The target was a MerR family DNA-binding transcriptional regulator from Actinomycetes.

Target sequence: MNIGELSARSGVSPRSLRYYEELGLLTAERSANGYRNYSEPAVELARTIRTMFEIGFSRDDVRQISPCVTGRHDTVDREAVMDTVERMRDEMTQRIDELVATRASLTDFLATR

Starting minibinder sequence: MSAEERRRVAEALFEEAGRSDPDIAKLLILMAIALAVGGDTPRGQRLFEELRELGEKAAEVSRDLRRRRRRA

This is the structural model for those sequences.
């Protein structure tokens, strides 16, 4: 399918799809005329990539873990992926500690109203 | 846990993440990756467990914050 069809079926803008390809997250085959041709799995992959960005994954993190999402496990650098997971675990630990502190502050504020 | 079981659990975690609050969704995705990529290793098993505990804590705090806002 062409990029317009992929956009319509995935709900991801053509600009975003070109960006994902630039990052190496999507791969297109070239037709005999040199035009981009995307396979059927690209629809779900594009949706998944957009979802990860919406959730707040960084570009580098999405790039690092995208082989796991695509099911291409045979090309995965397992140690590099696990290093990324550990760093993100530490980031989420800090974020949750901040939420705990916010809860304590809100408890005090609301109790005085 | 077999490789097939790990794959099934990881897929379920990805699916659940798509309908979760962003913080919970990120933790579910990290759990799925830890299980799928490293669930056969001590490192991956440890990370999965730690992420699960963080997810439970995040869900508790988020639920509690919603409850407190309604009481105000």
């Amino acid at each position: 399918m062409n990029i317009g069809e992929l956009s319509a079926r995935s709900g991801v803008s053509p600009r975003s799809l070109r960006y994902y390809e630039e990052l190496g997250l999507l791969t297109a085959e070239r037709s005999a005329n040199g035009y981009r041709n995307y396979s059927e799995p690209a629809v779900e992959l594009a949706r998944t990539i957009r979802t990860m960005f919406e959730i707040g994954f960084s570009r580098d993190d999405v790039r690092q873990i995208s082989p796991c999402v695509t099911g291409r496990h045979d090309t995965v650098d397992r140690e590099a992926v696990m290093d990324t997971v550990e760093r993100m675990r530490d980031e989420m630990t800090q974020r949750i500690d901040e939420l705990v502190a916010t809860r304590a502050s809100l408890t005090d504020f609301l109790a005085t109203r | 846990m077999s490789a097939e079981e790990r794959r099934r659990v990881a897929e379920a975690l990805f699916e659940e993440a798509g309908r979760s609050d962003p913080d919970i969704a990120k933790l579910l995705i990290l759990m799925a990756i830890a299980l799928a990529v490293g669930g056969d290793t001590p490192r991956g098993q440890r990370l999965f467990e730690e992420l699960r505990e963080l997810g439970e804590k995040a869900a508790e705090v988020s639920r509690d914050l919603r409850r407190r806002r309604r009481r105000a």

All structures and binding outcomes were computed, and none was measured experimentally.

Val37→Leu with Ala72→Ser had a neutral influence on predicted binding. On binder helix 2, Leu37 kept the backbone hydrogen bond to target Arg78 but traded packing against Arg78 and Met82 for His73 and Val76, apparently an even exchange. The binder's last residue hardly engaged the target either way. The starting design remained the parent.

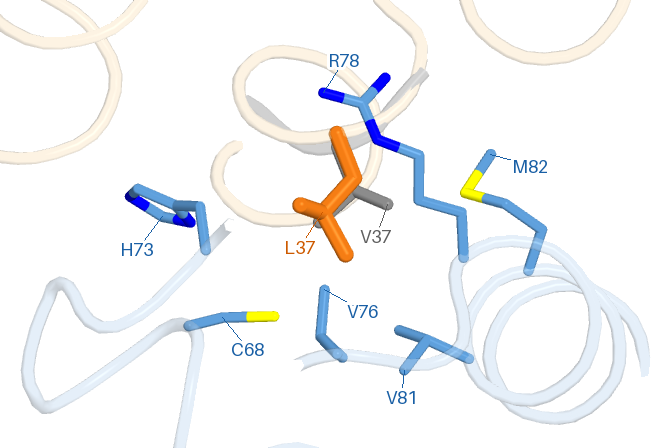
Val37→Leu near target Cys68, His73, Val76 and Met82, with the old side chain gray, the new one orange and target residues blue. Here and below, any dashes link polar atoms that lie close in one sampled model; some don't hold up in repeat predictions, and the text doesn't count them.

Predicted affinity after Arg43→Lys and Glu50→Val showed a large decline from the parent. On binder helix 3, Arg43 had formed salt bridges with target Glu79, Asp83 and Glu86, and Glu50 with target Arg89. The candidate could not be placed reliably. Disrupted charge pairing was a plausible cause, though neither change was isolated.

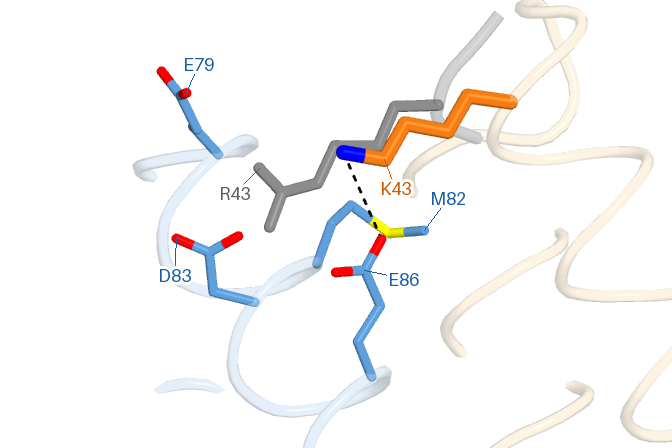
Arg43→Lys near target Glu79, Met82, Asp83 and Glu86.

The candidate with Arg7→Gln and Leu27→Asp was a large predicted improvement on the parent. On binder helix 1, Arg7 had lacked a stable partner, whereas Gln7 hydrogen-bonded to target His73 and the backbone of Cys68 and Val69, and lay against Gly71. Asp27 met target Met92 as leucine had, while neighbouring binder Lys26 gained a salt bridge to target Glu91. Either change could have contributed, and both were carried forward.

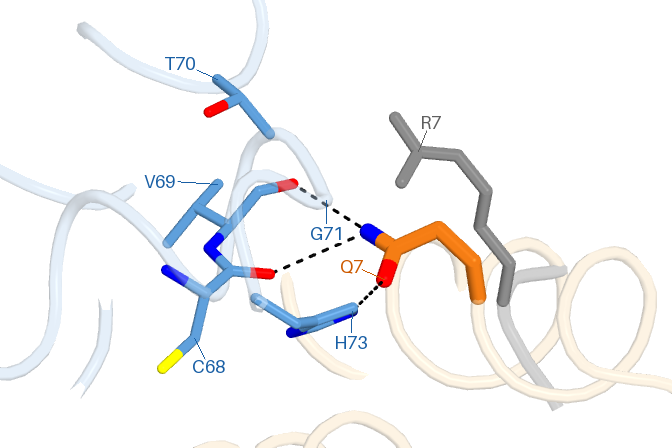
Arg7→Gln near target Cys68, Val69, Gly71 and His73, with the old binder overlaid on the new pose.

The computed effect of Pro22→Ile and Leu54→Gln on binding was a reduction. Binder position 22 touched target Ile55 with either side chain. Gln54 kept target Ile96 and hydrogen-bonded to Thr93 but left Arg89, while binder Ala25 and Lys26 lost target Ile55 and Met88, respectively. The new polar contact may not have repaid the lost packing.

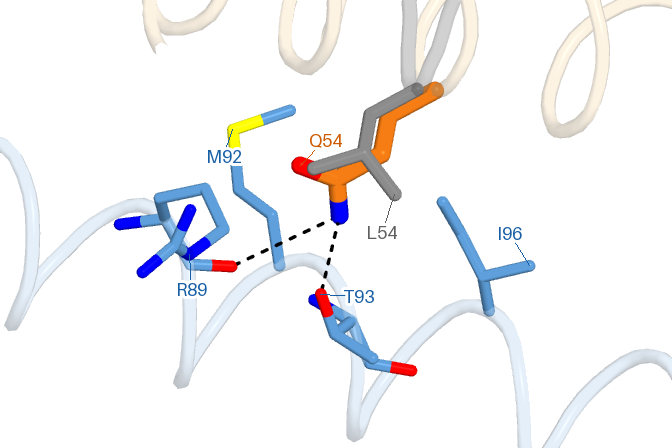
Leu54→Gln near target Arg89, Met92, Thr93 and Ile96.

Ile33→Val with Ala36→Leu, both on helix 2, neither favored nor disfavored predicted binding. The smaller Val33 still reached target Ile65 and Val85, and Leu36 settled against target Cys68, which alanine had only grazed. The added packing brought no evident benefit, so the parent stayed.

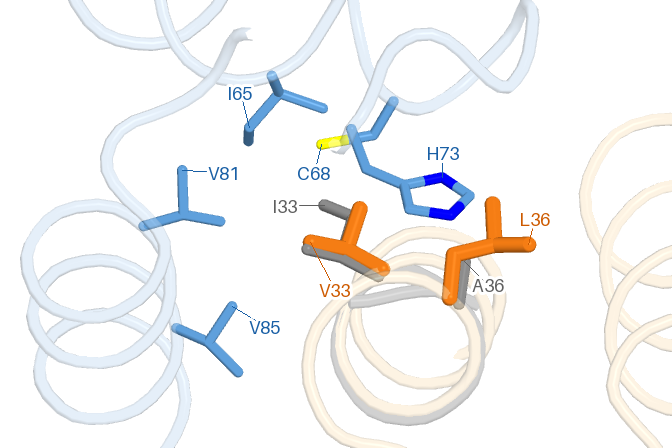
Ile33→Val and Ala36→Leu near target Ile65, Cys68 and Val85.

Modelled affinity after Leu30→Lys and Glu50→Val fell far below the parent's. Binder Leu30 had rested against target Val85 and Met88, and Glu50 had paired with target Arg89. No dependable binding arrangement emerged. Placing a charge in a hydrophobic patch and removing a salt bridge could each have been costly.

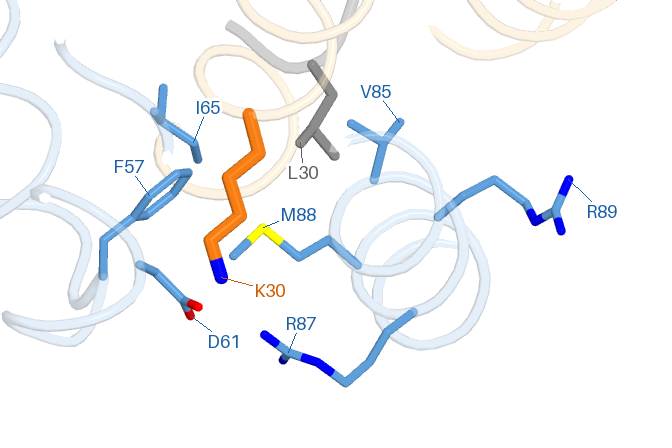
Leu30→Lys near target Phe57, Val85 and Met88, with the candidate overlaid on the parent's pose.

The candidate with Leu30→Arg and Leu54→Phe was a large predicted regression. The parent's leucines had covered target Val85 and Met88 from helix 2, and Arg89 and Ile96 from helix 3. Placement was again too uncertain to assign contacts. The similar results with lysine and arginine suggested that position 30 tolerated positive charge poorly, although neither was tried alone.

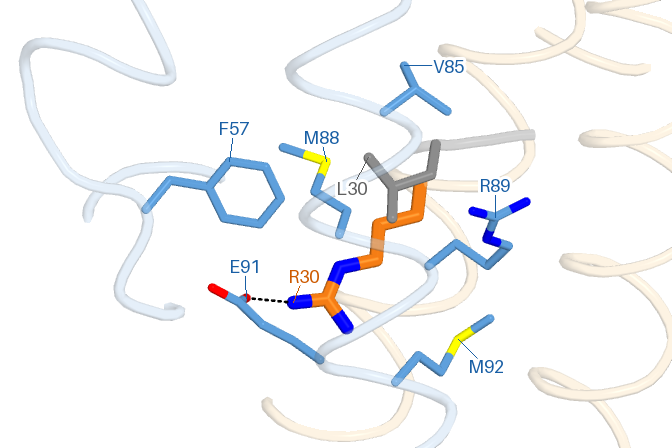
Leu30→Arg near target Phe57, Val85, Met88 and Met92.

The effect of Gly18→Asn and Arg68→Ala on predicted binding was an improvement. On helix 1, Gly18 had only brushed target Thr51. Asn18, whose amide can both donate and accept hydrogen bonds, bonded to target Glu44, Thr48 and Thr51 and leaned on Arg47. Ala68 retained target Leu106 but gave up Arg103 and Thr107, possibly easing repulsion between arginines. Their contributions were not separated, and both entered the new parent.

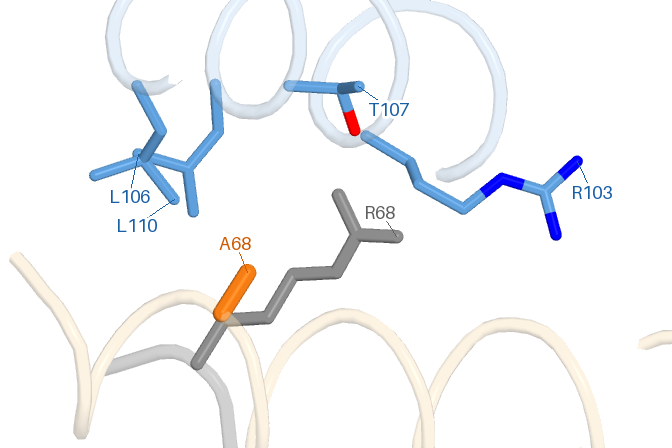
Arg68→Ala near target Arg103, Leu106, Thr107 and Leu110.

Gln7→Arg with Phe14→Met, both on helix 1, strongly disfavored predicted binding. Arg7 lost the hydrogen bond to target His73. The ring of Phe14 had spanned target Thr48, Cys68 and Val69, whereas methionine reached only Val69, suggesting that a narrow, flexible chain covered this surface poorly.

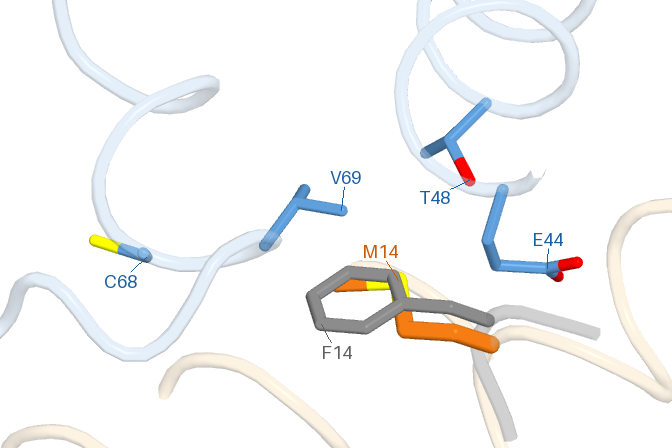
Phe14→Met near target Glu44, Thr48, Cys68 and Val69.

Expected affinity after Asp27→Leu and Ala68→Leu showed no real departure from the parent, which was retained. Leu27 still met target Met92, and Leu68 added target Leu110 to its contact with Leu106. Aspartate at binder position 27 thus seemed dispensable, unless the two changes offset each other.

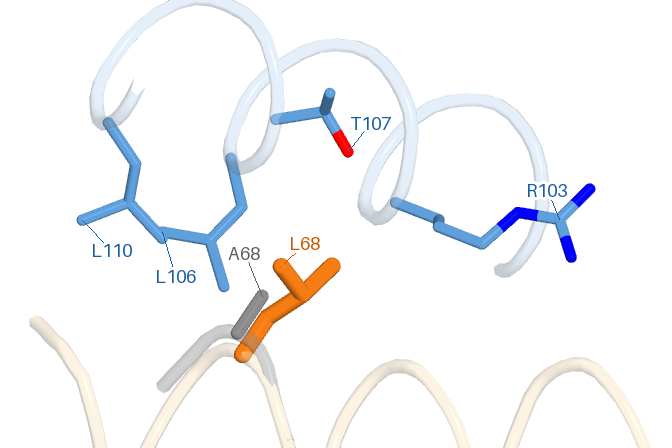
Ala68→Leu near target Arg103, Leu106 and Leu110.

The candidate with Asn18→Tyr and Ala36→Met was a steep predicted regression. Tyr18 lay against target Arg47 and Thr51 and kept the hydrogen bond to Thr48, but lost those to Glu44 and Thr51. Met36 reached target Cys68, while binder Gln7 let go of target His73. Since a larger residue at position 36 had been tolerated earlier, the disturbed polar network seemed the likelier cause.

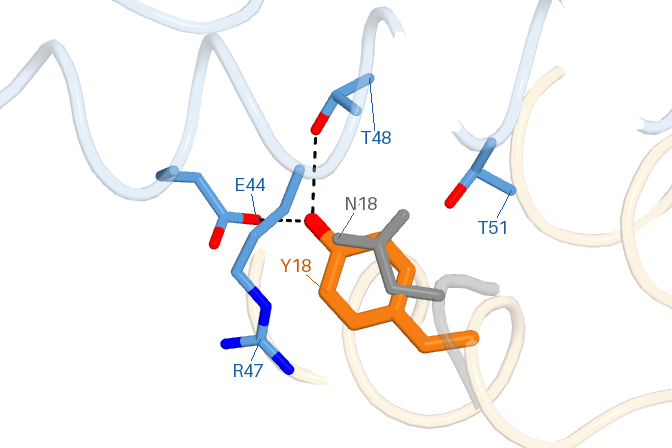
Asn18→Tyr near target Glu44, Arg47, Thr48 and Thr51.

The modelled effect of Gln7→Arg and Ile33→Ala on binding was neutral, and neither was kept. Arg7 lost target His73, and Ala33 held target Ile65 but not Val85. New packing of binder Ile29 and Leu47 against target Met52 and Met82, respectively, may have compensated. Tolerance of Arg7 here pointed to Phe14→Met as the main liability in their earlier pairing.

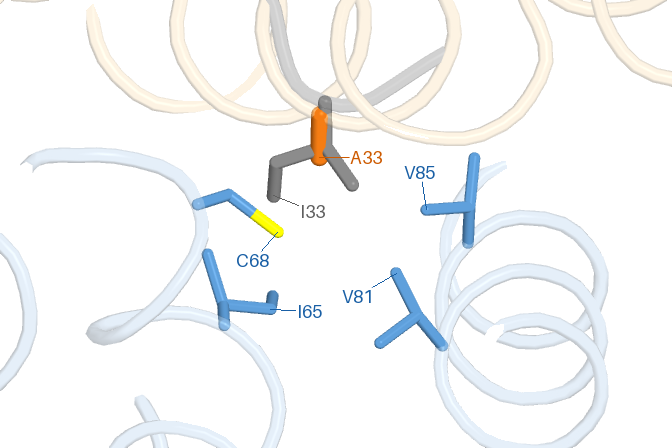
Ile33→Ala near target Ile65, Cys68, Val81 and Val85.

Ala34→Ile with Arg43→Gln disfavored predicted binding. Ile34 gained packing against target Met82 and Val85, but Gln43 offered only a hydrogen bond to target Glu86 where arginine had bridged Glu79, Asp83 and Glu86. An uncharged amide probably suited this acidic patch less well.

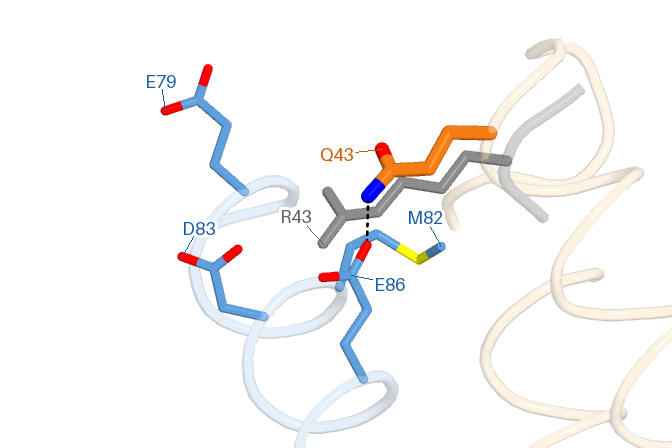
Arg43→Gln near target Glu79, Met82, Asp83 and Glu86.

Computed affinity after Asp23→Glu and Ala58→Gly stayed about level, so the parent stood. On helix 2, Glu23 lost the salt bridge to target Arg95, and on helix 3, Gly58 scarcely reached target Ile96, which binder Lys57 now contacted. The contacts did not explain why these losses cost so little.

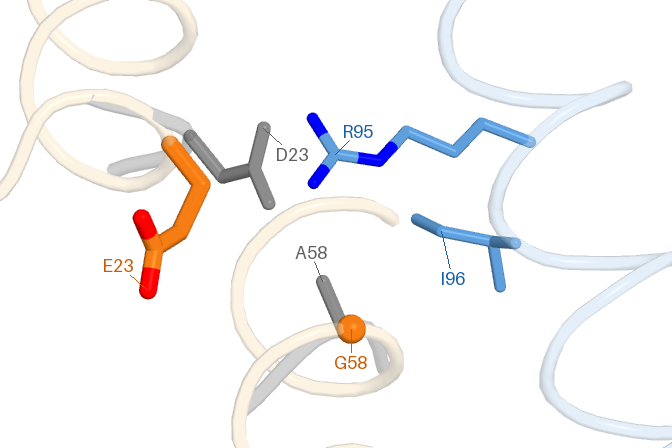
Ala58→Gly and Asp23→Glu near target Arg95 and Ile96.

The candidate with Lys57→Gln and Leu65→Tyr, both on helix 3, was a predicted regression. Gln57 removed a positive charge near target Arg103, but Tyr65 touched only target Thr102, where leucine had also met Leu99 and Arg103. Binder Glu60, Val61 and Asp64 lost contacts with target Arg103 too. The bulky ring may have fitted poorly, outweighing any electrostatic relief.

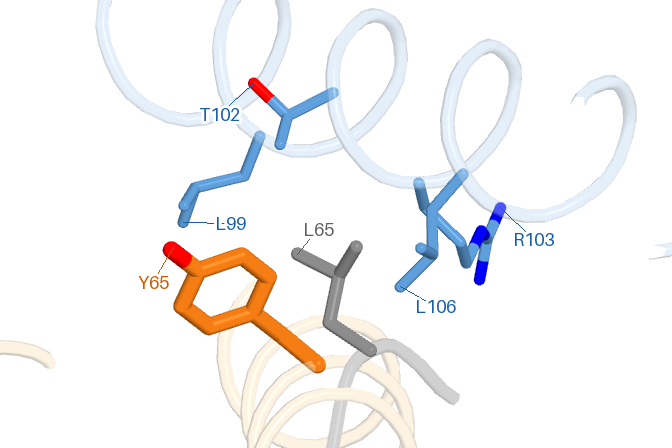
Leu65→Tyr near target Leu99, Thr102, Arg103 and Leu106.

The effect of Asn18→Arg and Ala68→Leu on expected binding was a large reduction. Arg18 formed a salt bridge with target Glu44 and still bonded to Thr51, but lost Thr48 and brought its charge close to Arg47. Leu68 met target Leu106 and Leu110, as in an earlier neutral candidate, making Arg18 the more probable cause.

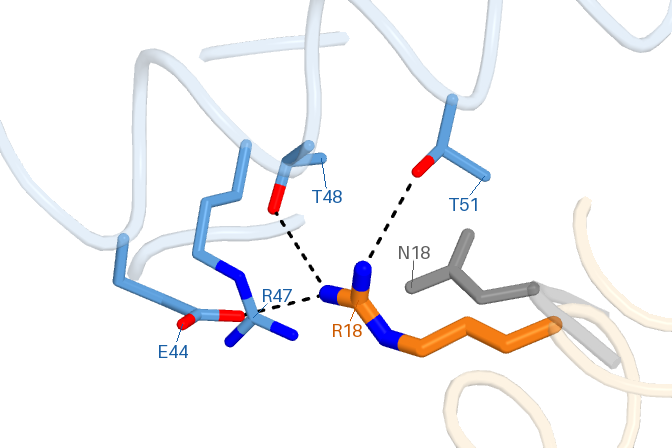
Asn18→Arg near target Glu44, Arg47, Thr48 and Thr51.

Ala34→Tyr with Leu51→Met strongly disfavored modelled binding. Ala34 had sat just within reach of target Met82, yet tyrosine found no lasting partner. Met51 kept target Arg89 and added Met92, while binder Lys26 and Asp27 lost that methionine and Lys26 lost its salt bridge to target Glu91. Either change might have shifted how helices 2 and 3 sat on the target.

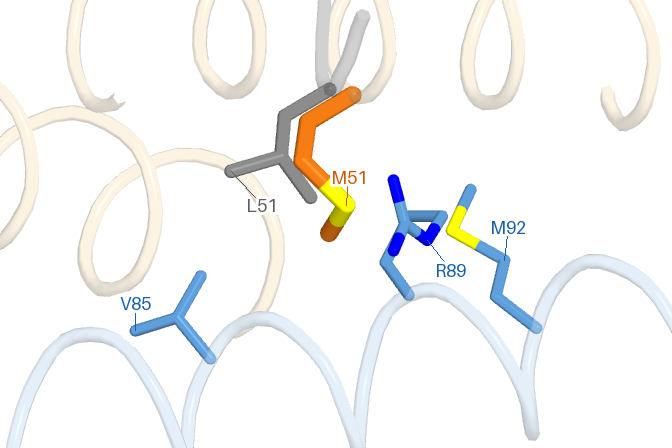
Leu51→Met near target Val85, Arg89 and Met92.

The best design carried Arg7→Gln, Gly18→Asn, Leu27→Asp and Arg68→Ala. Its predicted binding was far better than the starting design's, and its interface was modelled with confidence.

Final sequence: MSAEERQRVAEALFEEANRSDPDIAKDLILMAIALAVGGDTPRGQRLFEELRELGEKAAEVSRDLRRARRRA

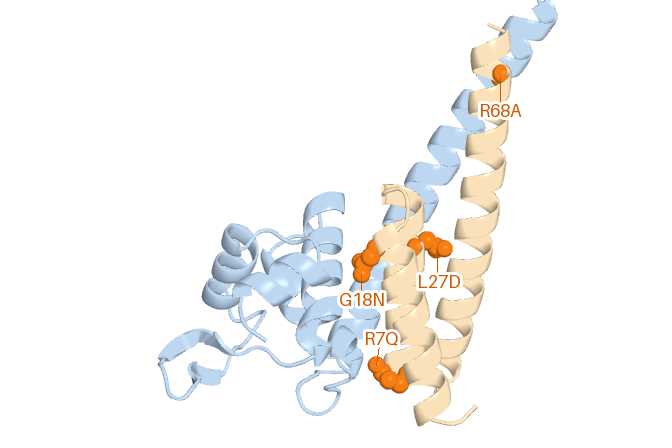
The final complex, with the target pale blue, the binder pale orange and side chains that differ from the start as orange spheres.

The predictions favored a binder with fitted hydrophobic contacts flanked by matched polar groups, though paired changes left each position's role an inference. On helix 1, they favored aromatic Phe14 over target Thr48, Cys68 and Val69, and the compact amide of Asn18 among target Glu44, Thr48 and Thr51. On helices 2 and 3, they favored leucines at position 30 against target Val85 and Met88, at 54 against Arg89 and Ile96, and at 65 against Leu99 and Arg103. They also favored positive Arg43 facing the target's acidic patch and negative Glu50 facing target Arg89.

Binder positions 23, 33, 36, 37, 58 and 68 appeared more permissive, as did 7 and 27 despite their joint early gain, and extra packing did not reliably help. The changes to avoid, by these predictions, were tyrosine or arginine at 18, positive charge at 30, loss of the ring at 14 or the charges at 43 and 50, and, more tentatively, added bulk at 34 or 65.